The target is an LPS-assembly lipoprotein from Paracoccaceae.

Target sequence: MSSPDRRTLLLSGLGFGLAACGFTPAYAPNGPAAGLQGTIRLAEPSDKNAFDFVERMEERLGKPKEARYDLTYRITTTVESVGLQTDNTYTRYSIIGTIDWGVIDHATGERVTGGVARNFTSYSATGSTVAGLSAEEDAGYRLMRMLADQIVTQLVGTASRWAP

Starting minibinder: SEKELVRKVIELLERYIETDEDKLEGIEEIMRAFFELIAKVPSAGRIQASFQEKVFGENGPPYLSEEDAREAIEELRKLL

All structures and changes in binding described here come from computation, not from measurement.

The first trial makes E28D+A39E+F56W in the starting design. Binder Glu28 lies against target Phe120 and hydrogen-bonds to Ser122, binder Ala39 grazes Thr153, and binder Phe56 rests on Ile96, Arg118, Asn119 and Phe120. The predicted effect is a large impairment. No reliable pose emerges, so the cause is uncertain, though aspartate may be too short or tryptophan too bulky.

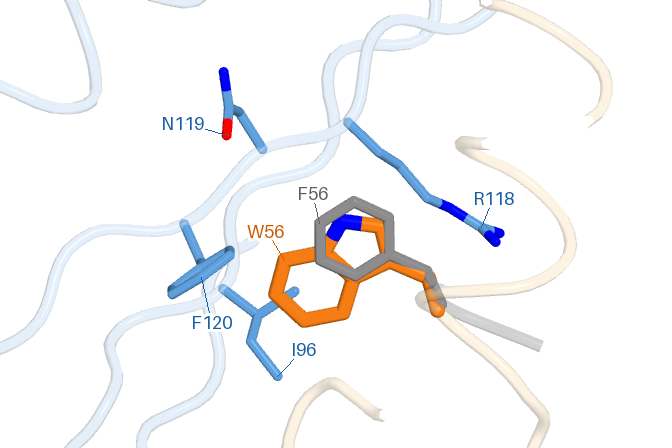
F56W overlaid on the parent's pose by target Ile96, Arg118, Asn119 and Phe120, with the old side chain gray, the new one orange and target residues blue. Only one of the repeated predictions is pictured each time, with dashes for its possible hydrogen bonds; the text goes by what most predictions agree on, which may be fewer bonds.

Next comes E25N+Q52P+P62R. Binder Glu25 brushes target Arg92, binder Gln52 touches Arg118 and hydrogen-bonds to Gln150, and binder Pro62, in a loop, sits on Ile96 and Phe120. The modelled interface becomes much weaker. The binder cannot be placed with confidence. Proline may disrupt helix 3, or arginine may suit the hydrophobic patch poorly.

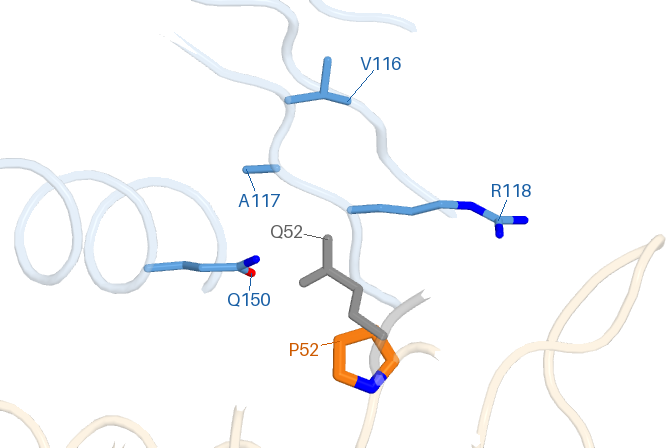
Q52P beside target Arg118 and Gln150.

F56I alone replaces the binder ring that covers target Ile96 and Arg118 through Phe120. Predicted binding strength shrinks. Isoleucine keeps the latter stretch and gains a backbone hydrogen bond to Arg118, but loses Ile96 as the binder shifts. New contacts elsewhere do not compensate, suggesting that the broad ring fills this site better.

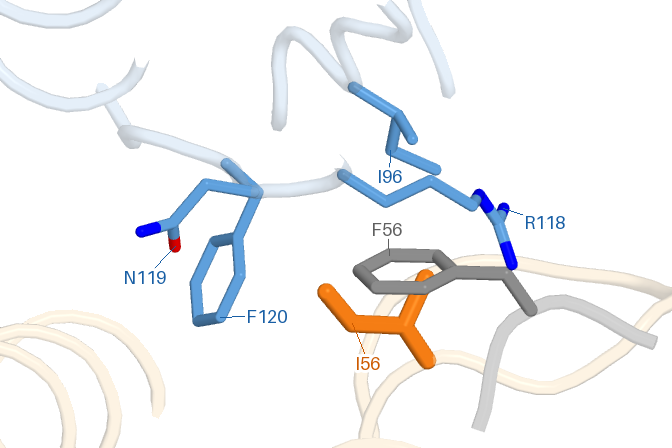
F56I with target Ile96, Arg118, Asn119 and Phe120.

In F35L+K40E+Q48F, only binder Phe35 starts with a steady contact, to target Gln150. The combination improves predicted affinity and becomes the parent. Binder Leu35 reaches Met146 as well as Gln150, binder Phe48 settles on Gln150, and binder Glu40 skims Pro25 and Tyr27. The pose moves, and binder Glu28 forms a salt bridge with target Arg142. Wider nonpolar coverage of the target helix may help, but no substitution is isolated.

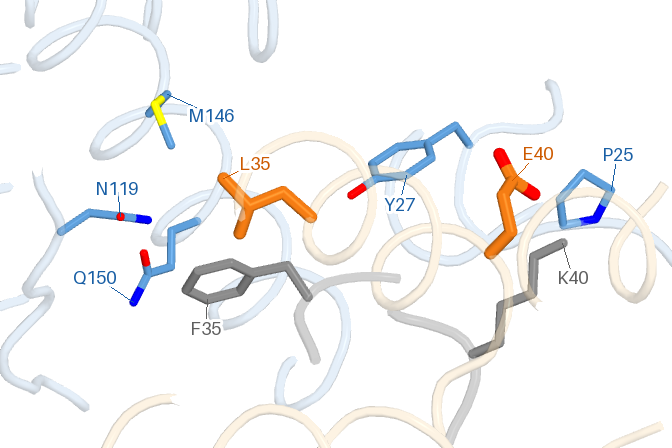
F35L+K40E with target Pro25, Tyr27, Met146 and Gln150.

E28D+R32K+F56L alters binder Glu28, which engages target Phe120 through Ser122 and Arg142; binder Arg32, on Met146 near Arg142; and binder Phe56, on the Ile96 and Phe120 patch. Compared with the parent, it is predicted to reduce affinity sharply. There is no dependable pose to inspect, but all three side chains are smaller and may no longer reach their partners.

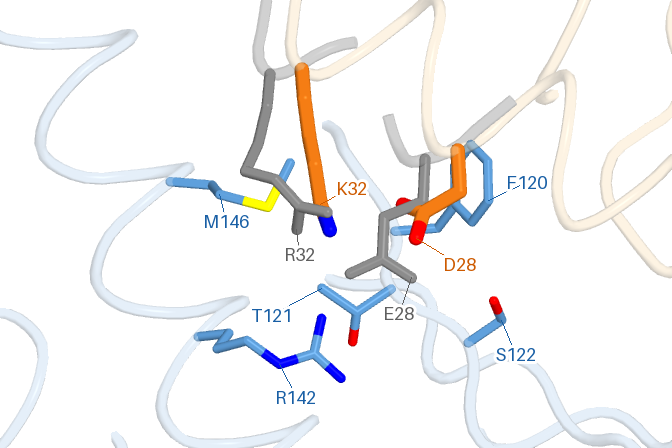
E28D+R32K near target Phe120, Ser122, Arg142 and Met146.

M31R changes a binder methionine in light contact with target Asn119, Phe120 and Met146. The computed result is a severe impairment. No credible complex forms. Arginine probably brings charge into a largely nonpolar part of the interface, where even a lightly touching residue has little freedom.

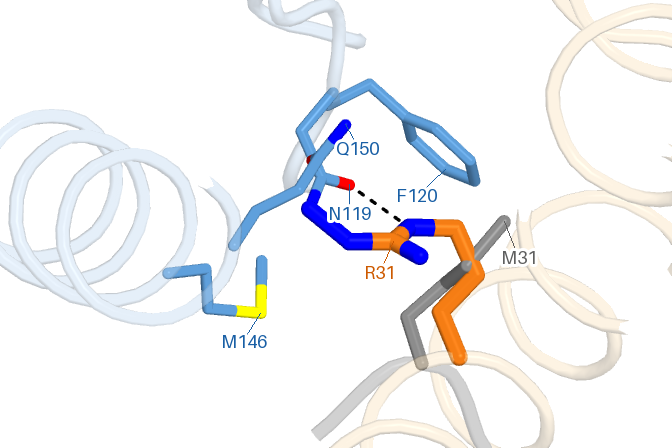
M31R among target Asn119, Phe120 and Met146.

For L35F+A39D+A49P, binder Leu35 starts on target Met146 and Gln150, binder Ala39 on Tyr27, and binder Ala49 has no steady partner. The interface is expected to be neither stronger nor weaker, so the parent stays. Binder Phe35 keeps both contacts and binder Asp39 pairs with target Arg60. However, the shifted pose costs binder Glu28 a hydrogen bond to Ser122 and binder Pro62 its contact with Ile96, so gains and losses may cancel.

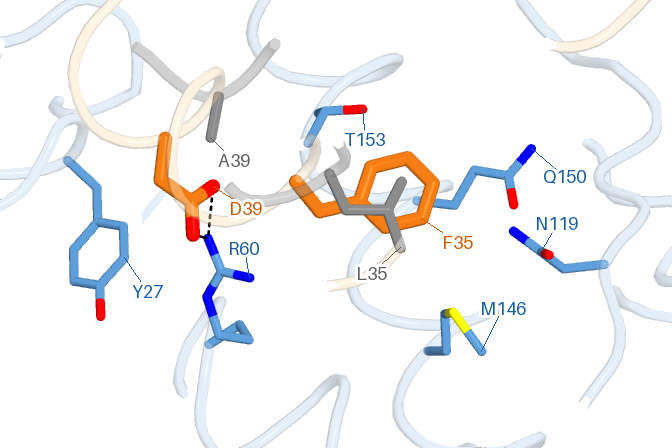
L35F+A39D with target Arg60, Met146 and Gln150.

L24F+F48W enlarges binder Leu24, which touches target Val82, Ser94, Phe120 and Ser122, and binder Phe48, on Gln150. Modelled binding strength falls steeply. Of those partners, the new phenylalanine retains only Val82, and the tryptophan hardly reaches Gln150. Larger rings seem to fit these sites less well.

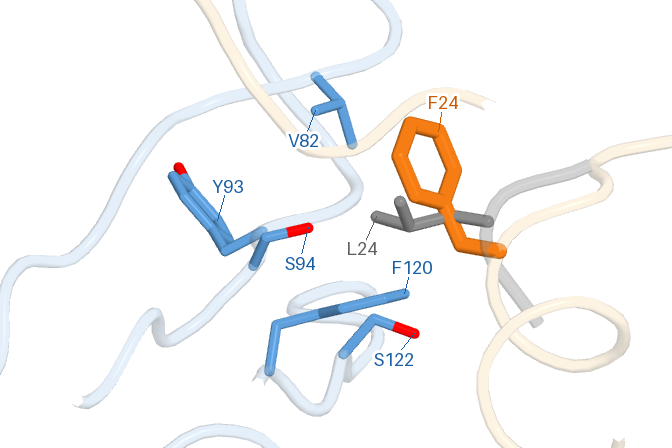
L24F by target Val82, Ser94, Phe120 and Ser122.

D22E+M31L+F48I involves binder Asp22, salt-bridged to target Arg92; binder Met31, at the edge of Asn119, Phe120 and Met146; and binder Phe48, on Gln150. It greatly weakens predicted affinity. Although binder Leu31 packs against Phe120, the Arg92 bridge fades, binder Ile48 loses Gln150, and binder Leu35 leaves Met146. Keeping charge or hydrophobicity is apparently not enough when shape changes.

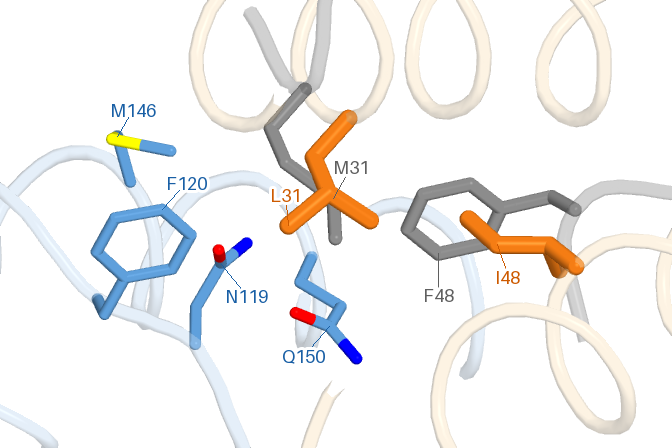
M31L+F48I with target Phe120, Met146 and Gln150.

D22K+E28H+P62L replaces the binder acids paired with target Arg92 and Arg142, along with the proline on Ile96 and Phe120. It is predicted to lower affinity far below the parent's. Binder Leu62 keeps the proline's contacts, but both salt bridges vanish, and binder His28 hydrogen-bonds to the Phe120 backbone instead of Ser122. Lysine facing target Arg92 may add repulsion to these losses.

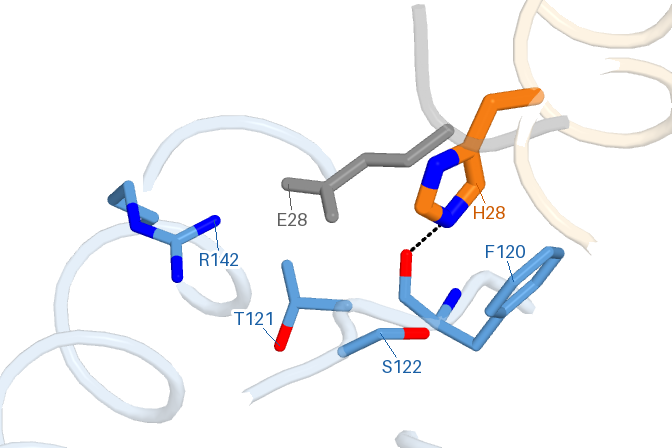
E28H beside target Phe120, Thr121, Ser122 and Arg142.

In Q52F+F56Y, binder Gln52 begins hydrogen-bonded to the target Arg118 backbone, and binder Phe56 spans Ile96 and Arg118 through Phe120. A major impairment is predicted. The pose shifts, binder Phe52 makes only glancing contacts, and binder Tyr56 loses Ile96 and Arg118. Phenylalanine cannot replace the amide's hydrogen bond, and tyrosine's hydroxyl may fit poorly.

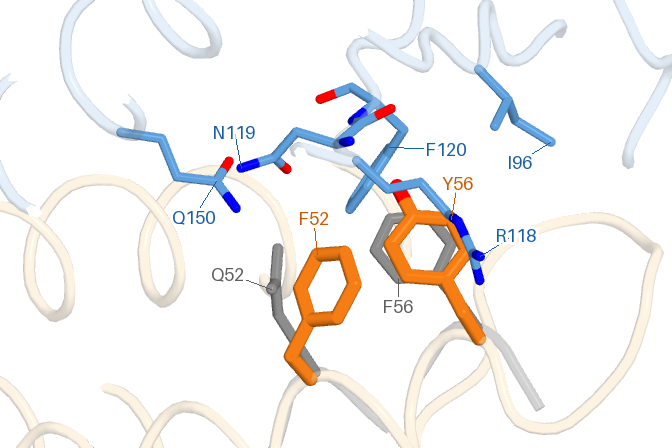
Q52F+F56Y with target Ile96, Arg118, Phe120 and Gln150.

P61R changes a binder loop proline resting on target Val82. The computed interface becomes stronger, and this variant is the new parent. Arginine lies along target Glu80 and forms a salt bridge with it. As the only substitution it earns the credit, probably because its long, positive side chain complements that acid.

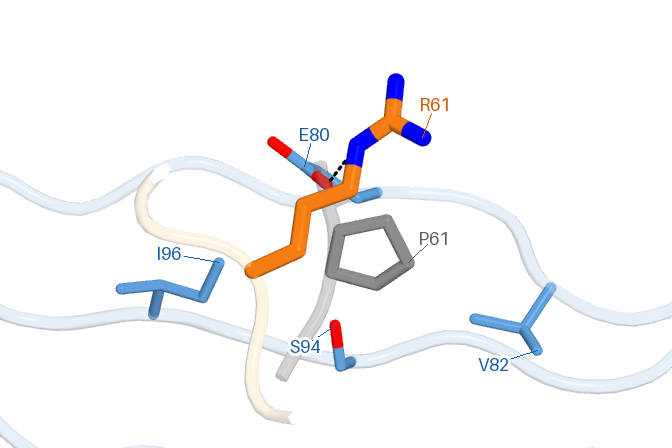
P61R near target Glu80 and Val82.

E28Q removes the charge from the binder glutamate that touches target Phe120 and Thr121, hydrogen-bonds to the Ser122 backbone and pairs with Arg142. Predicted binding strength persists, and the parent is kept. Glutamine holds only Phe120, but in the shifted pose binder Gln52 gains target Val116 and Ala117, and binder Pro42 meets Gly157. These contacts may compensate, so the Arg142 bridge appears dispensable.

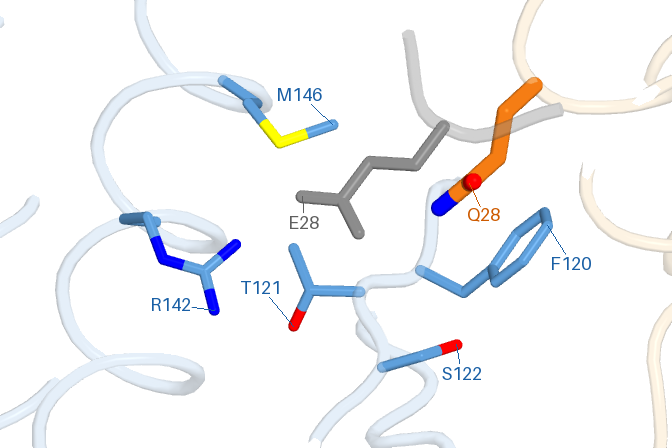
E28Q with target Phe120, Ser122 and Arg142.

L24V+P62Q alters binder Leu24, on target Val82, Phe120 and Ser122, and binder Pro62, on Ile96 and Phe120. Expected affinity weakens considerably. Valine loses Ser122, while glutamine keeps the proline's partners and hydrogen-bonds to target Ser94. The binder moves, breaking its Arg61 bridge to target Glu80, perhaps because the loop has lost proline's rigidity.

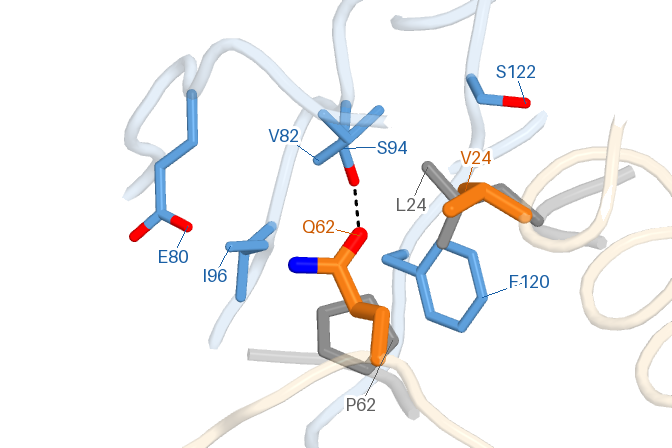
L24V+P62Q with target Glu80, Val82, Ser94, Ile96 and Phe120.

R32E+Q52N changes binder Arg32, which sits on target Met146 close to the like-charged Arg142, and binder Gln52, hydrogen-bonded to the Arg118 backbone and Gln150. The pair is predicted to enhance affinity and is carried forward. Binder Glu32 keeps Met146 and bridges to Arg142, binder Asn52 preserves the hydrogen bonds, and binder Met31 settles onto Asn119. Relief of repulsion is a plausible reason, though neither substitution is tested alone.

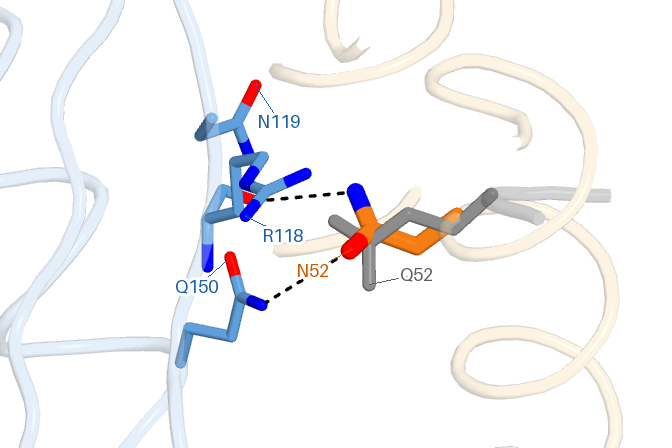
Q52N with target Arg118, Asn119 and Gln150.

In M31F+E40L, binder Met31 starts on target Asn119 and binder Glu40 just grazes Pro32. The prediction is a wash, leaving the parent in place. Binder Phe31 adds Phe120 and binder Phe56 regains Ile96, while binder Leu40 has no steady partner. Loss of the bridge from binder Glu32 to target Arg142 may offset the extra packing.

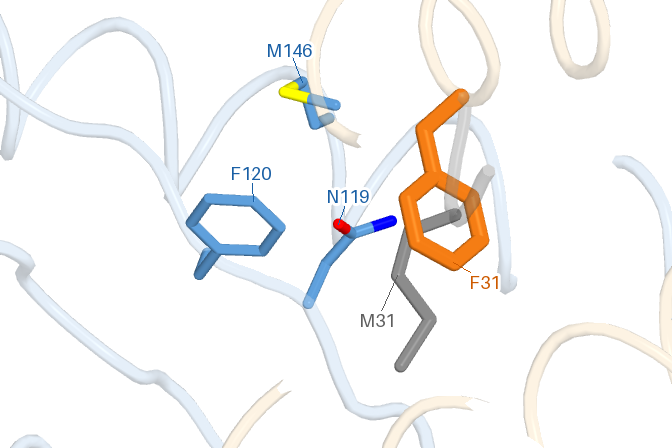
M31F by target Asn119, Phe120 and Met146.

E25R+I38V+A39D replaces binder Glu25, now salt-bridged to target Arg92; binder Ile38, on Thr153; and binder Ala39, loosely near Pro32, Arg60 and Thr153. The modelled interface grows stronger, making this the parent. Binder Asp39 pairs with Arg60, binder Val38 keeps Thr153, and binder Phe56 recovers Ile96. Yet the bridges to target Arg92 and Arg142 from binder positions 25 and 32 are lost, and the Arg60 pair earlier came with no net gain, so contacts only partly explain the result.

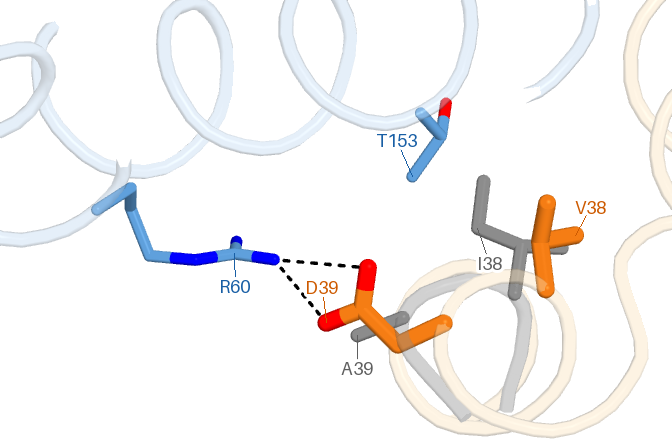
I38V+A39D with target Arg60 and Thr153.

L24V+F56E+P62D changes binder Leu24, Phe56 and Pro62, which all touch target Phe120 and between them cover Val82 and Ile96. Predicted binding strength drops drastically. No trustworthy pose remains, probably because acids replace nonpolar side chains over a hydrophobic patch.

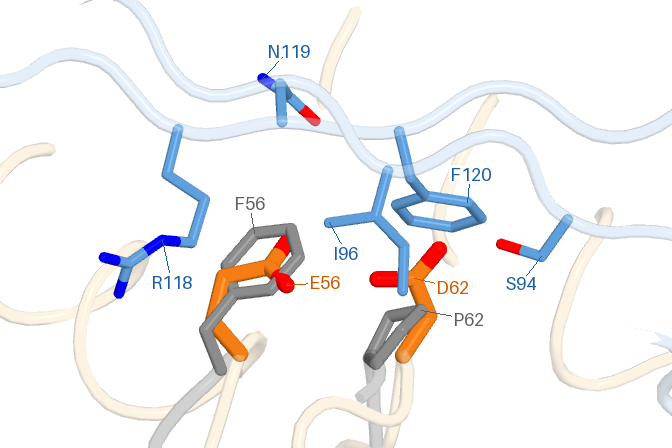
F56E+P62D overlaid on the parent's pose by target Ile96, Arg118, Asn119 and Phe120.

The best design carries E25R+R32E+F35L+I38V+A39D+K40E+Q48F+Q52N+P61R. It has a confidently modelled interface and is predicted to bind far better than the start.

Final sequence: SEKELVRKVIELLERYIETDEDKLRGIEEIMEAFLELVDEVPSAGRIFASFNEKVFGENGRPYLSEEDAREAIEELRKLL

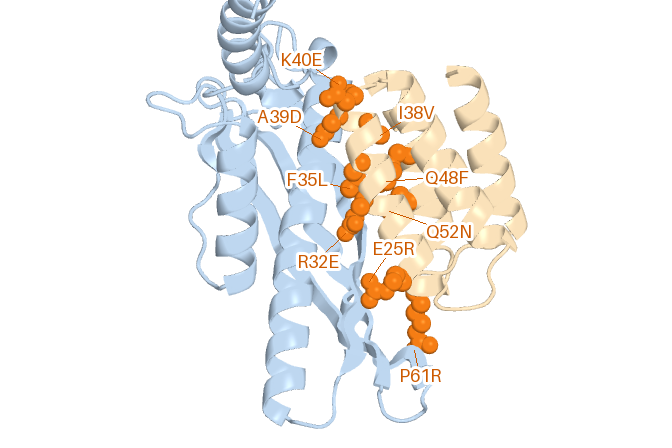
The final complex, with the target pale blue, the binder pale orange and side chains that differ from the start as orange spheres.

The predictions favor a nonpolar core over target Val82, Ile96 and Phe120, supplied by binder Leu24, Ile27, Phe56 and Pro62. Every variant replacing Leu24, Phe56 or Pro62 fares worse, although only F56I is tested alone. Binder position 31 accepts methionine or phenylalanine, but not arginine. Along the target helix bearing Met146, Gln150 and Thr153, the models favor leucine or phenylalanine at binder position 35, a branched nonpolar residue at 38 and phenylalanine at 48. An amide at binder position 52 suits the target's Arg118 backbone and Gln150.

Around that core, the predictions favor complementary charge, most clearly binder Arg61 against target Glu80, and less certainly acids at binder positions 32 and 39 near Arg142 and Arg60. Binder position 28 takes glutamate or glutamine, whereas aspartate and histidine appear only in variants that fare much worse. The changes to avoid are charges on the hydrophobic patch, oversized rings at snug sites and the loss of the hydrogen-bonding side chain at binder position 52.